Engineer: What is the target?

Analyst: An acyl carrier protein from Brevibacillus, or possibly one domain of it. Such proteins hold growing acyl chains during biosynthesis.

Engineer: Here is the target's sequence: MLMMENREGIKQSLLELIGDLIEQPLGEEAVDEPFAALGVDSLMSLQVAVHLEREFGVHFSEEEIAAVSKLSDLLALIDAKNE

And here is the starting minibinder, 71 residues long: SMSEERKRRRVNALMKLFEELHEDGKKQGKDVSKEILKSYFRIMEKALKKDNYPEELIKEVPEFAKKLLRQ

Predicted structure:
């Protein structure tokens, strides 16, 4: 589950997932880019949250999902849940 | 702007993910997944409206939710 996956691996998986959704490969530079600037819309953000729920057991509240505006926000939430 | 065909595929893909999440919860004998799914359905409906998806696709969300959560 989340504790069996390293944080770097989660980040790379998310870059790949988001890249597939927007149909543009993403590198490390995208971690701090606003989702809006990358073309990540509200539905894509929800898809990412659901994928994380299924694959890593990470649950996000409606408030948490609404507060995420970039990948680094999502990674910070994952870090907080792993404490 | 995204084509109508692509929008339908994205809606279907997310609904499939909801089915899979629900099945995971059922195998574990837990009702926690129903509250999570209710929250995700609300978020989904809001997102589709915000992103101007076709009305017929938006109307499918509550119907799908009703059927899935009854199980």
């Amino acid at each position: 589950m989340l504790m069996m996956e390293n944080r770097e691996g989660i980040k790379q998986s998310l870059l790949e997932l988001i890249g597939d959704l927007i149909e543009q490969p993403l590198g490390e530079e995208a971690v701090d880019e606003p989702f809006a600037a990358l073309g990540v819309d509200s539905l894509m953000s929800l898809q990412v949250a659901v994928h994380l729920e299924r694959e890593f057991g990470v649950h996000f509240s409606e408030e948490e999902i609404a507060a995420v505006s970039k990948l680094s926000d999502l990674l910070a939430l994952i870090d907080a849940k792993n404490e | 702007s995204m084509s109508e065909e692509r929008k339908r595929r994205r809606v279907n893909a997310l609904m499939k993910l909801f089915e899979e999440l629900h099945e995971d919860g059922k195998k574990q004998g837990k009702d926690v997944s129903k509250e999570i799914l209710k929250s995700y359905f609300r978020i989904m409906e809001k997102a589709l409206k915000k992103d101007n998806y076709p009305e017929e696709l938006i109307k499918e969300v509550p119907e799908f939710a009703k059927k899935l959560l009854r199980q």

Where does it sit?

Analyst: Its first two helices lie across a helical patch of the target containing the hydrophobic L43, M44, L46, V50 and I65, bordered by the charged D41, E53, R54 and E62. All the structures and binding effects we discuss are computed, not measured.

Engineer: The first candidate is L21M/M44I. Binder L21 rests against target E53 and R54, and binder M44 against target L46. What happens?

Analyst: Predicted affinity falls, so the starting design remains the current lead. M21 keeps the same partners, while I44 touches target L43 as well as L46. The contacts don't explain the decline.

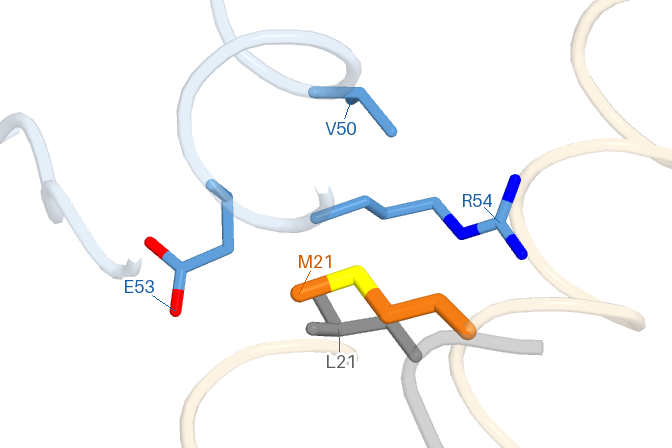
Binder change L21M beside target V50, E53 and R54, with the old side chain gray, the new one orange and the target's residues blue. Only one of the repeated predictions is pictured each time, with dashes for its possible hydrogen bonds; the discussion ignores those that don't recur across predictions.

Engineer: What about L21A/D51S? Besides that leucine, it replaces binder D51, which lies near the target's similarly charged D41.

Analyst: Computed binding is about the same, and neither change is kept. A21 reaches only target R54, and S51 has no lasting contact. Relief from charge repulsion may offset the lost packing, or both may matter little.

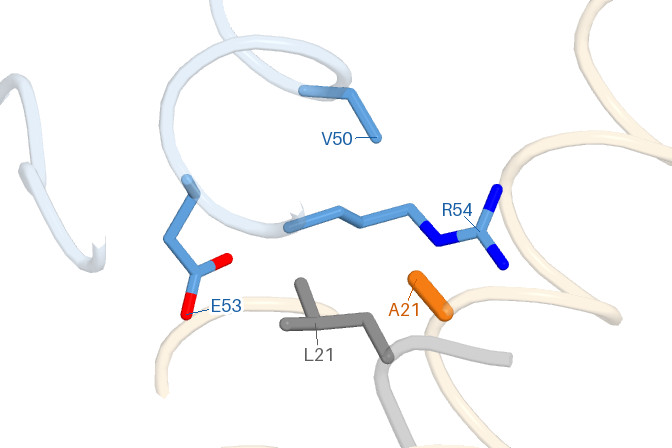
Binder change L21A near target V50, E53 and R54.

Engineer: And I43M/D51E? Binder I43, in helix 2, meets target L46, E62 and I65, while D51 neighbors target D41.

Analyst: Predicted affinity rises, making this the current lead. M43 has the same partners as isoleucine, which its flexible chain may fit more comfortably. The longer E51 is still near target D41's negative charge, but now lies against it and hydrogen-bonds to target S42, backbone included. Either change could be responsible.

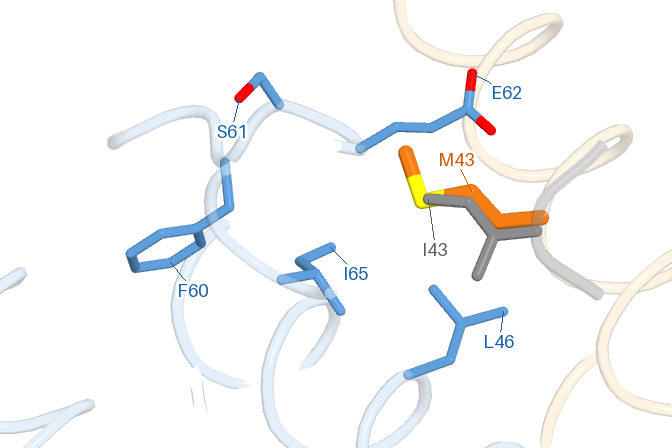
Binder change I43M among target L46, F60, S61, E62 and I65.

Engineer: Next is A47P/E51R. Binder A47 nestles against target S42 and L43, and E51 makes those hydrogen bonds. How does it fare?

Analyst: Computed binding goes down sharply. P47 retains alanine's partners, but R51 only grazes target D41 despite its opposite charge. The bonds to S42 disappear, as does binder K46's salt bridge to target E62. Proline lacks a backbone amide hydrogen and may distort helix 2, though arginine could contribute too.

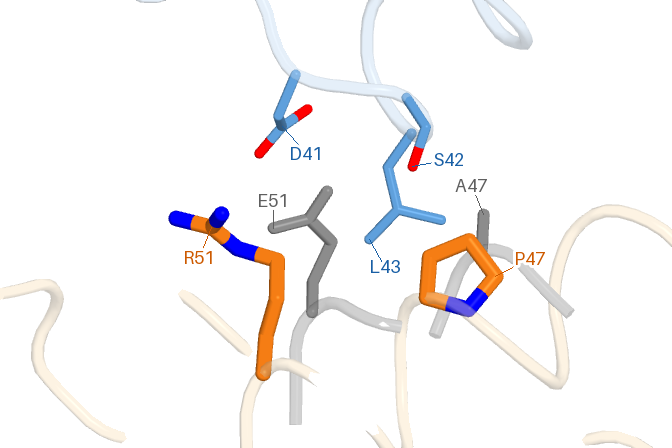
Binder changes E51R and A47P beside target D41, S42 and L43.

Engineer: How about L21I/E51Y, replacing the leucine against target E53 and R54 and the glutamate against target D41 and S42?

Analyst: Predicted affinity falls. I21 keeps its partners and Y51 still hydrogen-bonds to S42, but binder D24 loses its packing against target R54, and binder A47 leaves S42. The branched isoleucine or the bulky ring may shift how the helices sit.

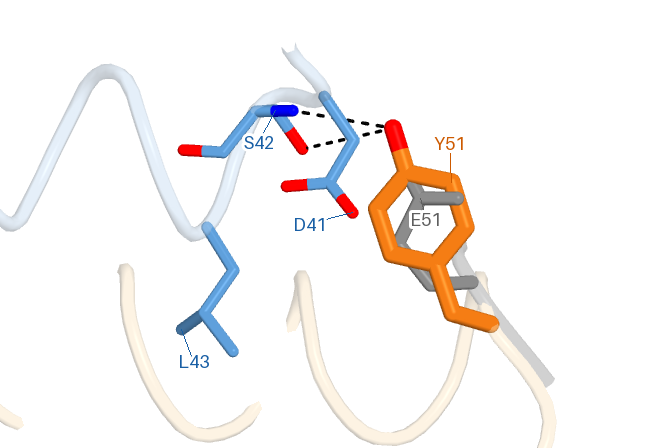
Binder change E51Y beside target D41, S42 and L43.

Engineer: Take L14I/E51L. Binder L14, in helix 1, touches target L43, L46 and Q47, and E51 is still bonded to target S42.

Analyst: Computed binding hardly moves, so the current lead stays. I14 loses target L46, which binder F18 and M44 pick up. L51 trades hydrogen bonds and charge repulsion for packing against target D41 and L43. Those bonds appear to be replaceable.

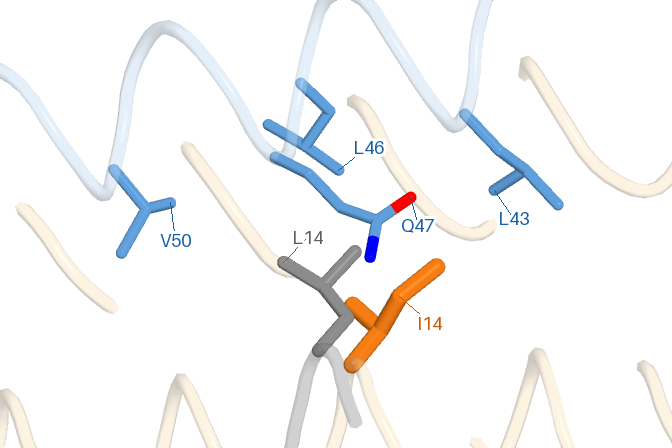
Binder change L14I near target L43, L46, Q47 and V50.

Engineer: What does S39P/L48Y do? Both are in the binder's helix 2, where S39 has no regular target partner and L48 leans on target L43.

Analyst: There is a large fall in predicted affinity. Neither new residue holds a target contact, binder R10 comes away from target L43, and binder Y40 loses its hydrogen bond to target E53. Proline may bend the helix, or tyrosine may not fit the leucine's space.

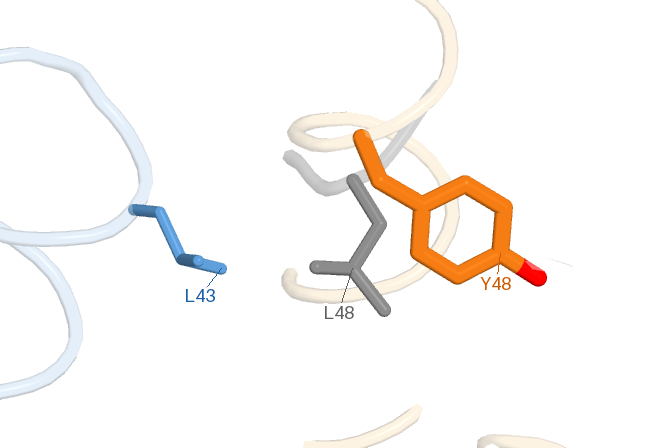
Binder change L48Y near target L43.

Engineer: Consider M43N/M44I. Binder M43 spans target L46, E62 and I65, while its neighbor M44 only brushes target L43 and L46.

Analyst: Computed binding goes down a long way. N43 reaches only L46 and I44 scarcely meets it, while binder L14 and Y40 both lose that leucine. A short polar side chain probably covers this hydrophobic patch poorly. However, M44I also appears in the first candidate and may share the blame.

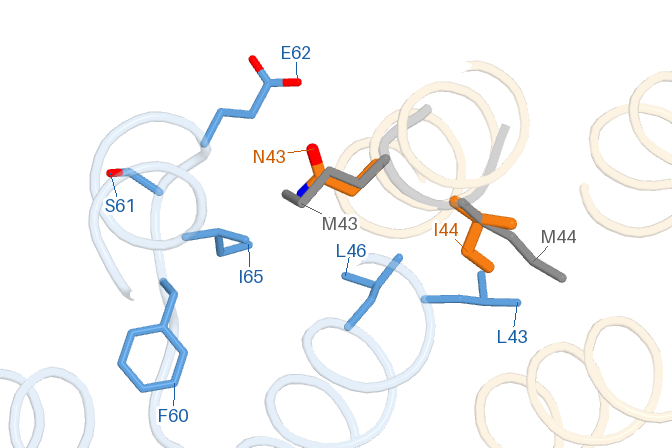
Binder changes M43N and M44I near target L43, L46, F60, S61, E62 and I65.

Engineer: Now L14M/Y53F. Binder L14 contacts target L43, L46 and Q47, and Y53, in the loop after helix 2, lies on target L43.

Analyst: Computed binding goes up, and both changes join I43M/D51E in the current lead. M14 extends to target V50 while keeping its other partners. F53 stays on L43, and binder R6 gains a hydrogen bond to the backbone of target L21. Methionine's reach and the removal of a hydroxyl beside a hydrophobic residue are both plausible causes.

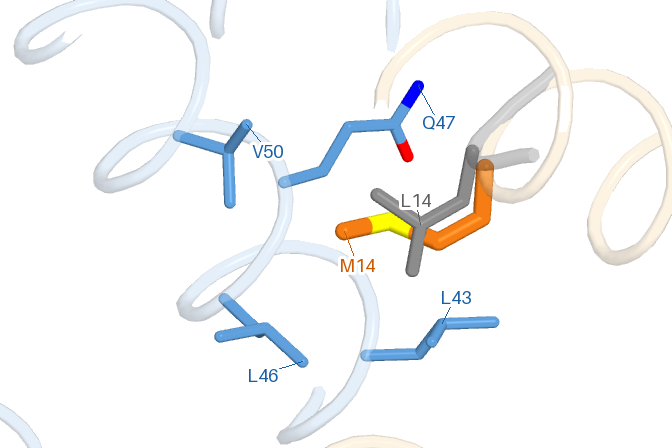
Binder change L14M among target L43, L46, Q47 and V50.

Engineer: And G25K/A65S? Neither binder G25 in helix 1 nor A65 in helix 3 keeps in contact with the target.

Analyst: Predicted affinity is essentially unchanged, and the pair is not adopted. K25 forms a salt bridge with target E53, S65 stays out of contact, and binder R6 loses its bridge to target E23. The gain and loss may cancel, and exposed salt bridges often add little in water.

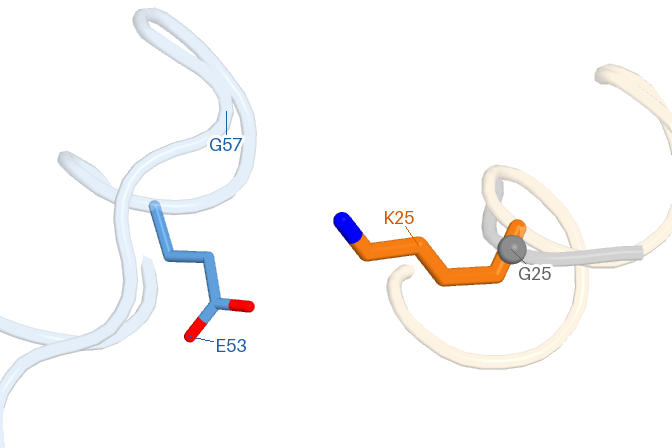
Binder change G25K near target E53 and G57.

Engineer: What of E35R/R70A, in the binder's helices 2 and 3? Neither old residue has a steady partner on the target.

Analyst: Computed binding holds level, leaving the current lead in place. The replacements make no lasting contacts either, so these charges probably lie too far from the interface to matter.

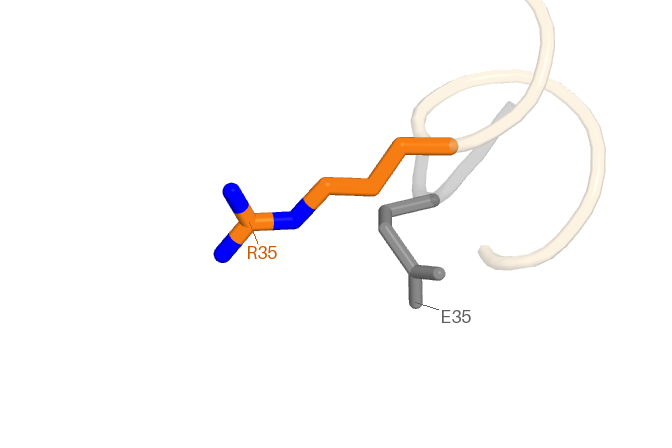
Binder change E35R, with no target residue close enough to be drawn.

Engineer: Then R6H/F53E. Binder R6 bonds to target L21's backbone and pairs with target E23, while F53 covers target L43.

Analyst: Predicted affinity falls steeply. Neither H6 nor E53 on the binder stays in touch with the target, and binder R10 loses its packing on target M44. Histidine lacks arginine's reach and is mostly uncharged, while glutamate is a poor partner for leucine. Either loss could dominate.

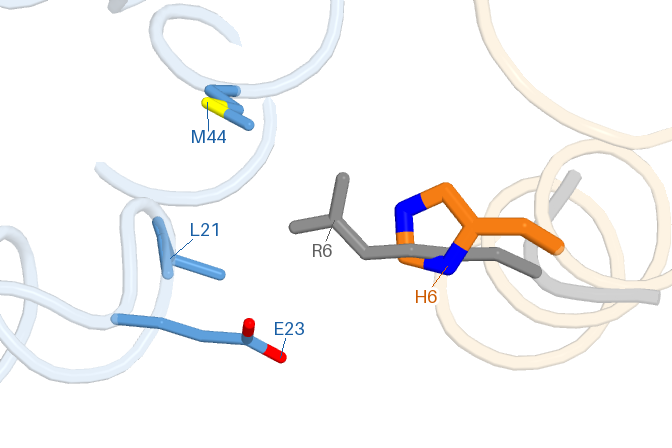
Binder change R6H near target L21, E23 and M44.

Engineer: How does M14V/E51D compare? Binder M14 touches target L43, L46, Q47 and V50, and E51 engages target D41 and S42.

Analyst: It makes no real difference to computed binding and is not carried forward. V14 gives up L46 and V50, but D51 hydrogen-bonds to S42 and to the backbones of both S42 and L43. Those bonds may compensate, or the longer side chains may simply not be essential.

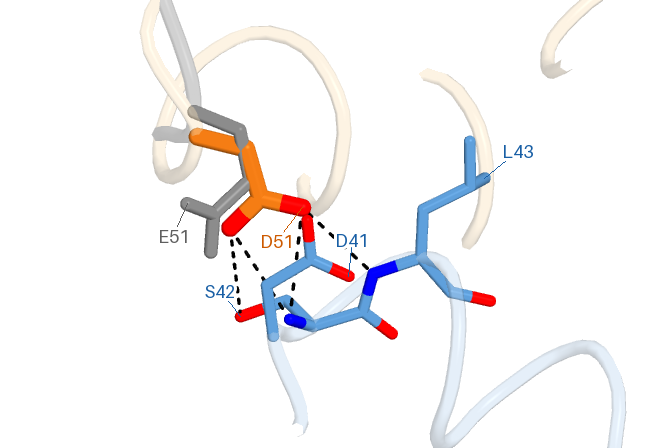
Binder change E51D beside target D41, S42 and L43.

Engineer: What about A13S/M43G? Binder A13 just skims target Q47, and M43 lies across target L46, E62 and I65.

Analyst: Down goes computed binding. S13 has no steady contact, and G43 barely reaches L46 and E62. Binder F18 also loses target V50, and R6 loses its bonds to target L21 and E23. Glycine is the likelier cause, since it removes a packing side chain and tends to loosen helices.

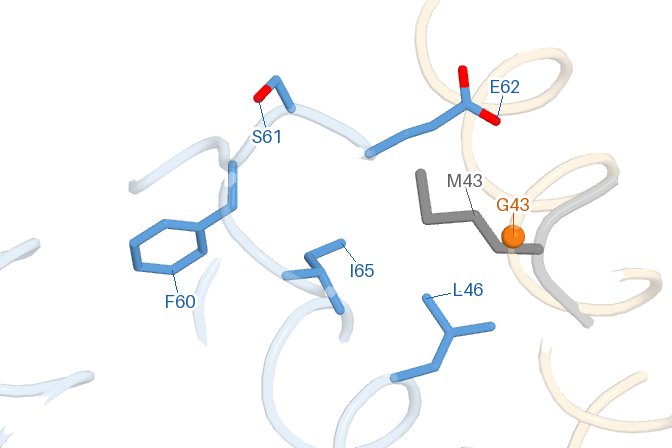
Binder change M43G near target L46, F60, S61, E62 and I65.

Engineer: And L21D/A47M? Binder L21 sits on target E53 and R54, and A47 on target S42 and L43.

Analyst: Predicted affinity falls. D21 still touches R54 but puts a negative charge beside target E53. M47 adds target L46, yet binder M14, E20 and Y40 lose packing on target V50, R54 and E53, respectively. Repulsion may be at work, or the larger residue at 47 may prop the surfaces apart.

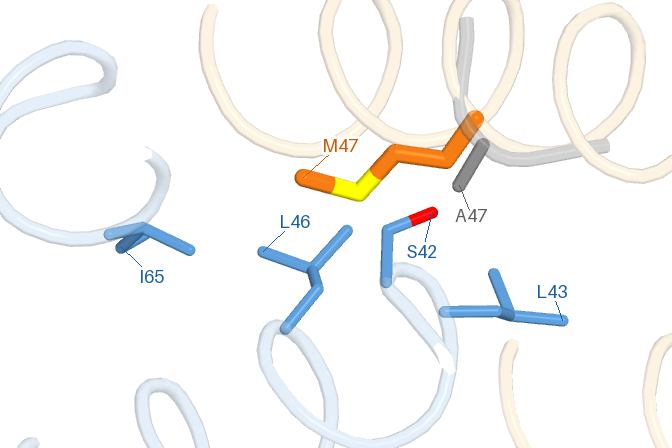
Binder change A47M near target S42, L43, L46 and I65.

Engineer: What happens with F18A/A47D? Binder F18 rests on target V50, and A47 is close against target S42 and L43.

Analyst: Computed binding goes down drastically, and no reliable bound arrangement emerges, so new contacts can't be described. Removing the ring could leave a cavity, while aspartate would bring charge into a snug, largely hydrophobic spot.

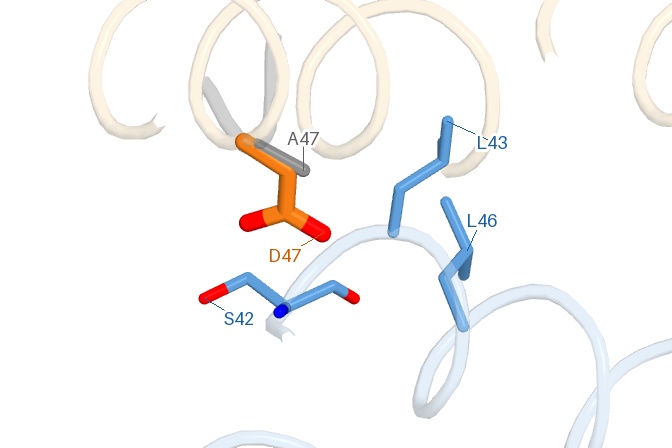
Binder change A47D, laid onto the current lead's pose, near target S42, L43 and L46.

Engineer: How about Y40W/M43Y? Binder Y40 touches target L46, V50 and E53 and hydrogen-bonds to E53. M43 meets target L46, E62 and I65.

Analyst: The result is a fall in predicted affinity. W40 adds target A49 and H59 but loses the hydrogen bond, while Y43 keeps methionine's partners. Wider contact may not make up for that bond, or the larger rings may crowd each other.

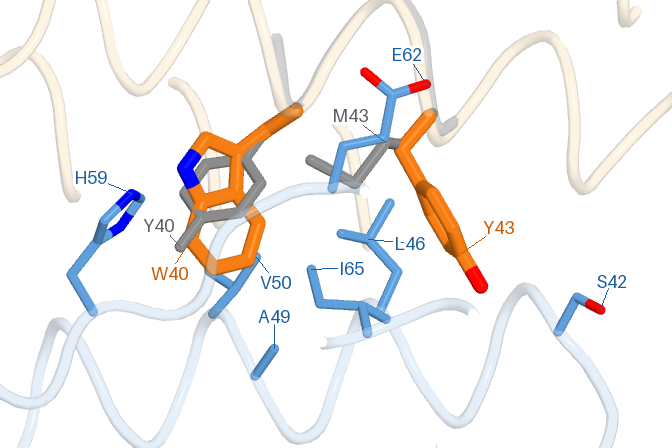
Binder changes Y40W and M43Y among target S42, L46, A49, V50, H59, E62 and I65.

Engineer: Which design comes out best overall?

Analyst: The one carrying L14M/I43M/D51E/Y53F. Its predicted affinity is far above the starting design's, and its interface is modelled with confidence.

Its sequence is: SMSEERKRRRVNAMMKLFEELHEDGKKQGKDVSKEILKSYFRMMEKALKKENFPEELIKEVPEFAKKLLRQ

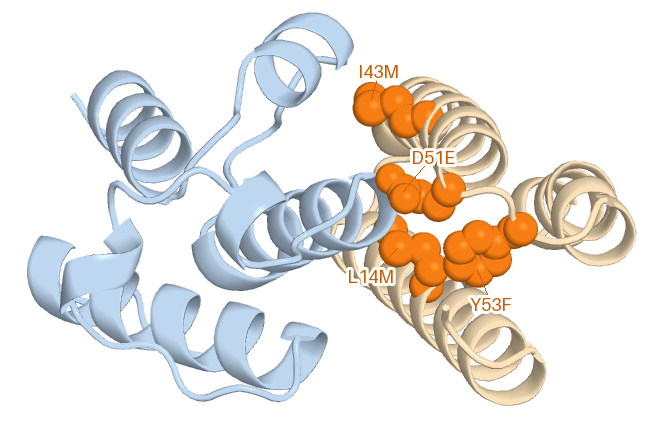
The whole final complex, with the target pale blue, the binder pale orange and the side chains that differ from the start as orange spheres.

Engineer: So what does this target want from a binder?

Analyst: The predictions favor hydrophobic cover over target L43, L46, V50 and I65. On the binder, that means methionine at 43, an aliphatic residue at 14, where methionine reaches furthest, and L17, F18, L48 and F53 around them. They also favor a small alanine at 47 and a tyrosine at 40 that can both pack and hydrogen-bond to target E53.

Around the rim, the best design uses complementary charges: binder R6 with target E23, R10 with D41, E20 and D24 with R54, and R42 and K46 with E62. Binder position 51 is more accommodating, with glutamate and aspartate both able to bond to target S42 despite nearby D41.

Because the changes come in pairs, individual effects remain uncertain. Still, the predictions argue against proline in helix 2, charge at 47 or 53, added bulk at 40, 47 or 48, and glycine or a short polar residue at 43. Extra contacts alone don't ensure higher predicted affinity.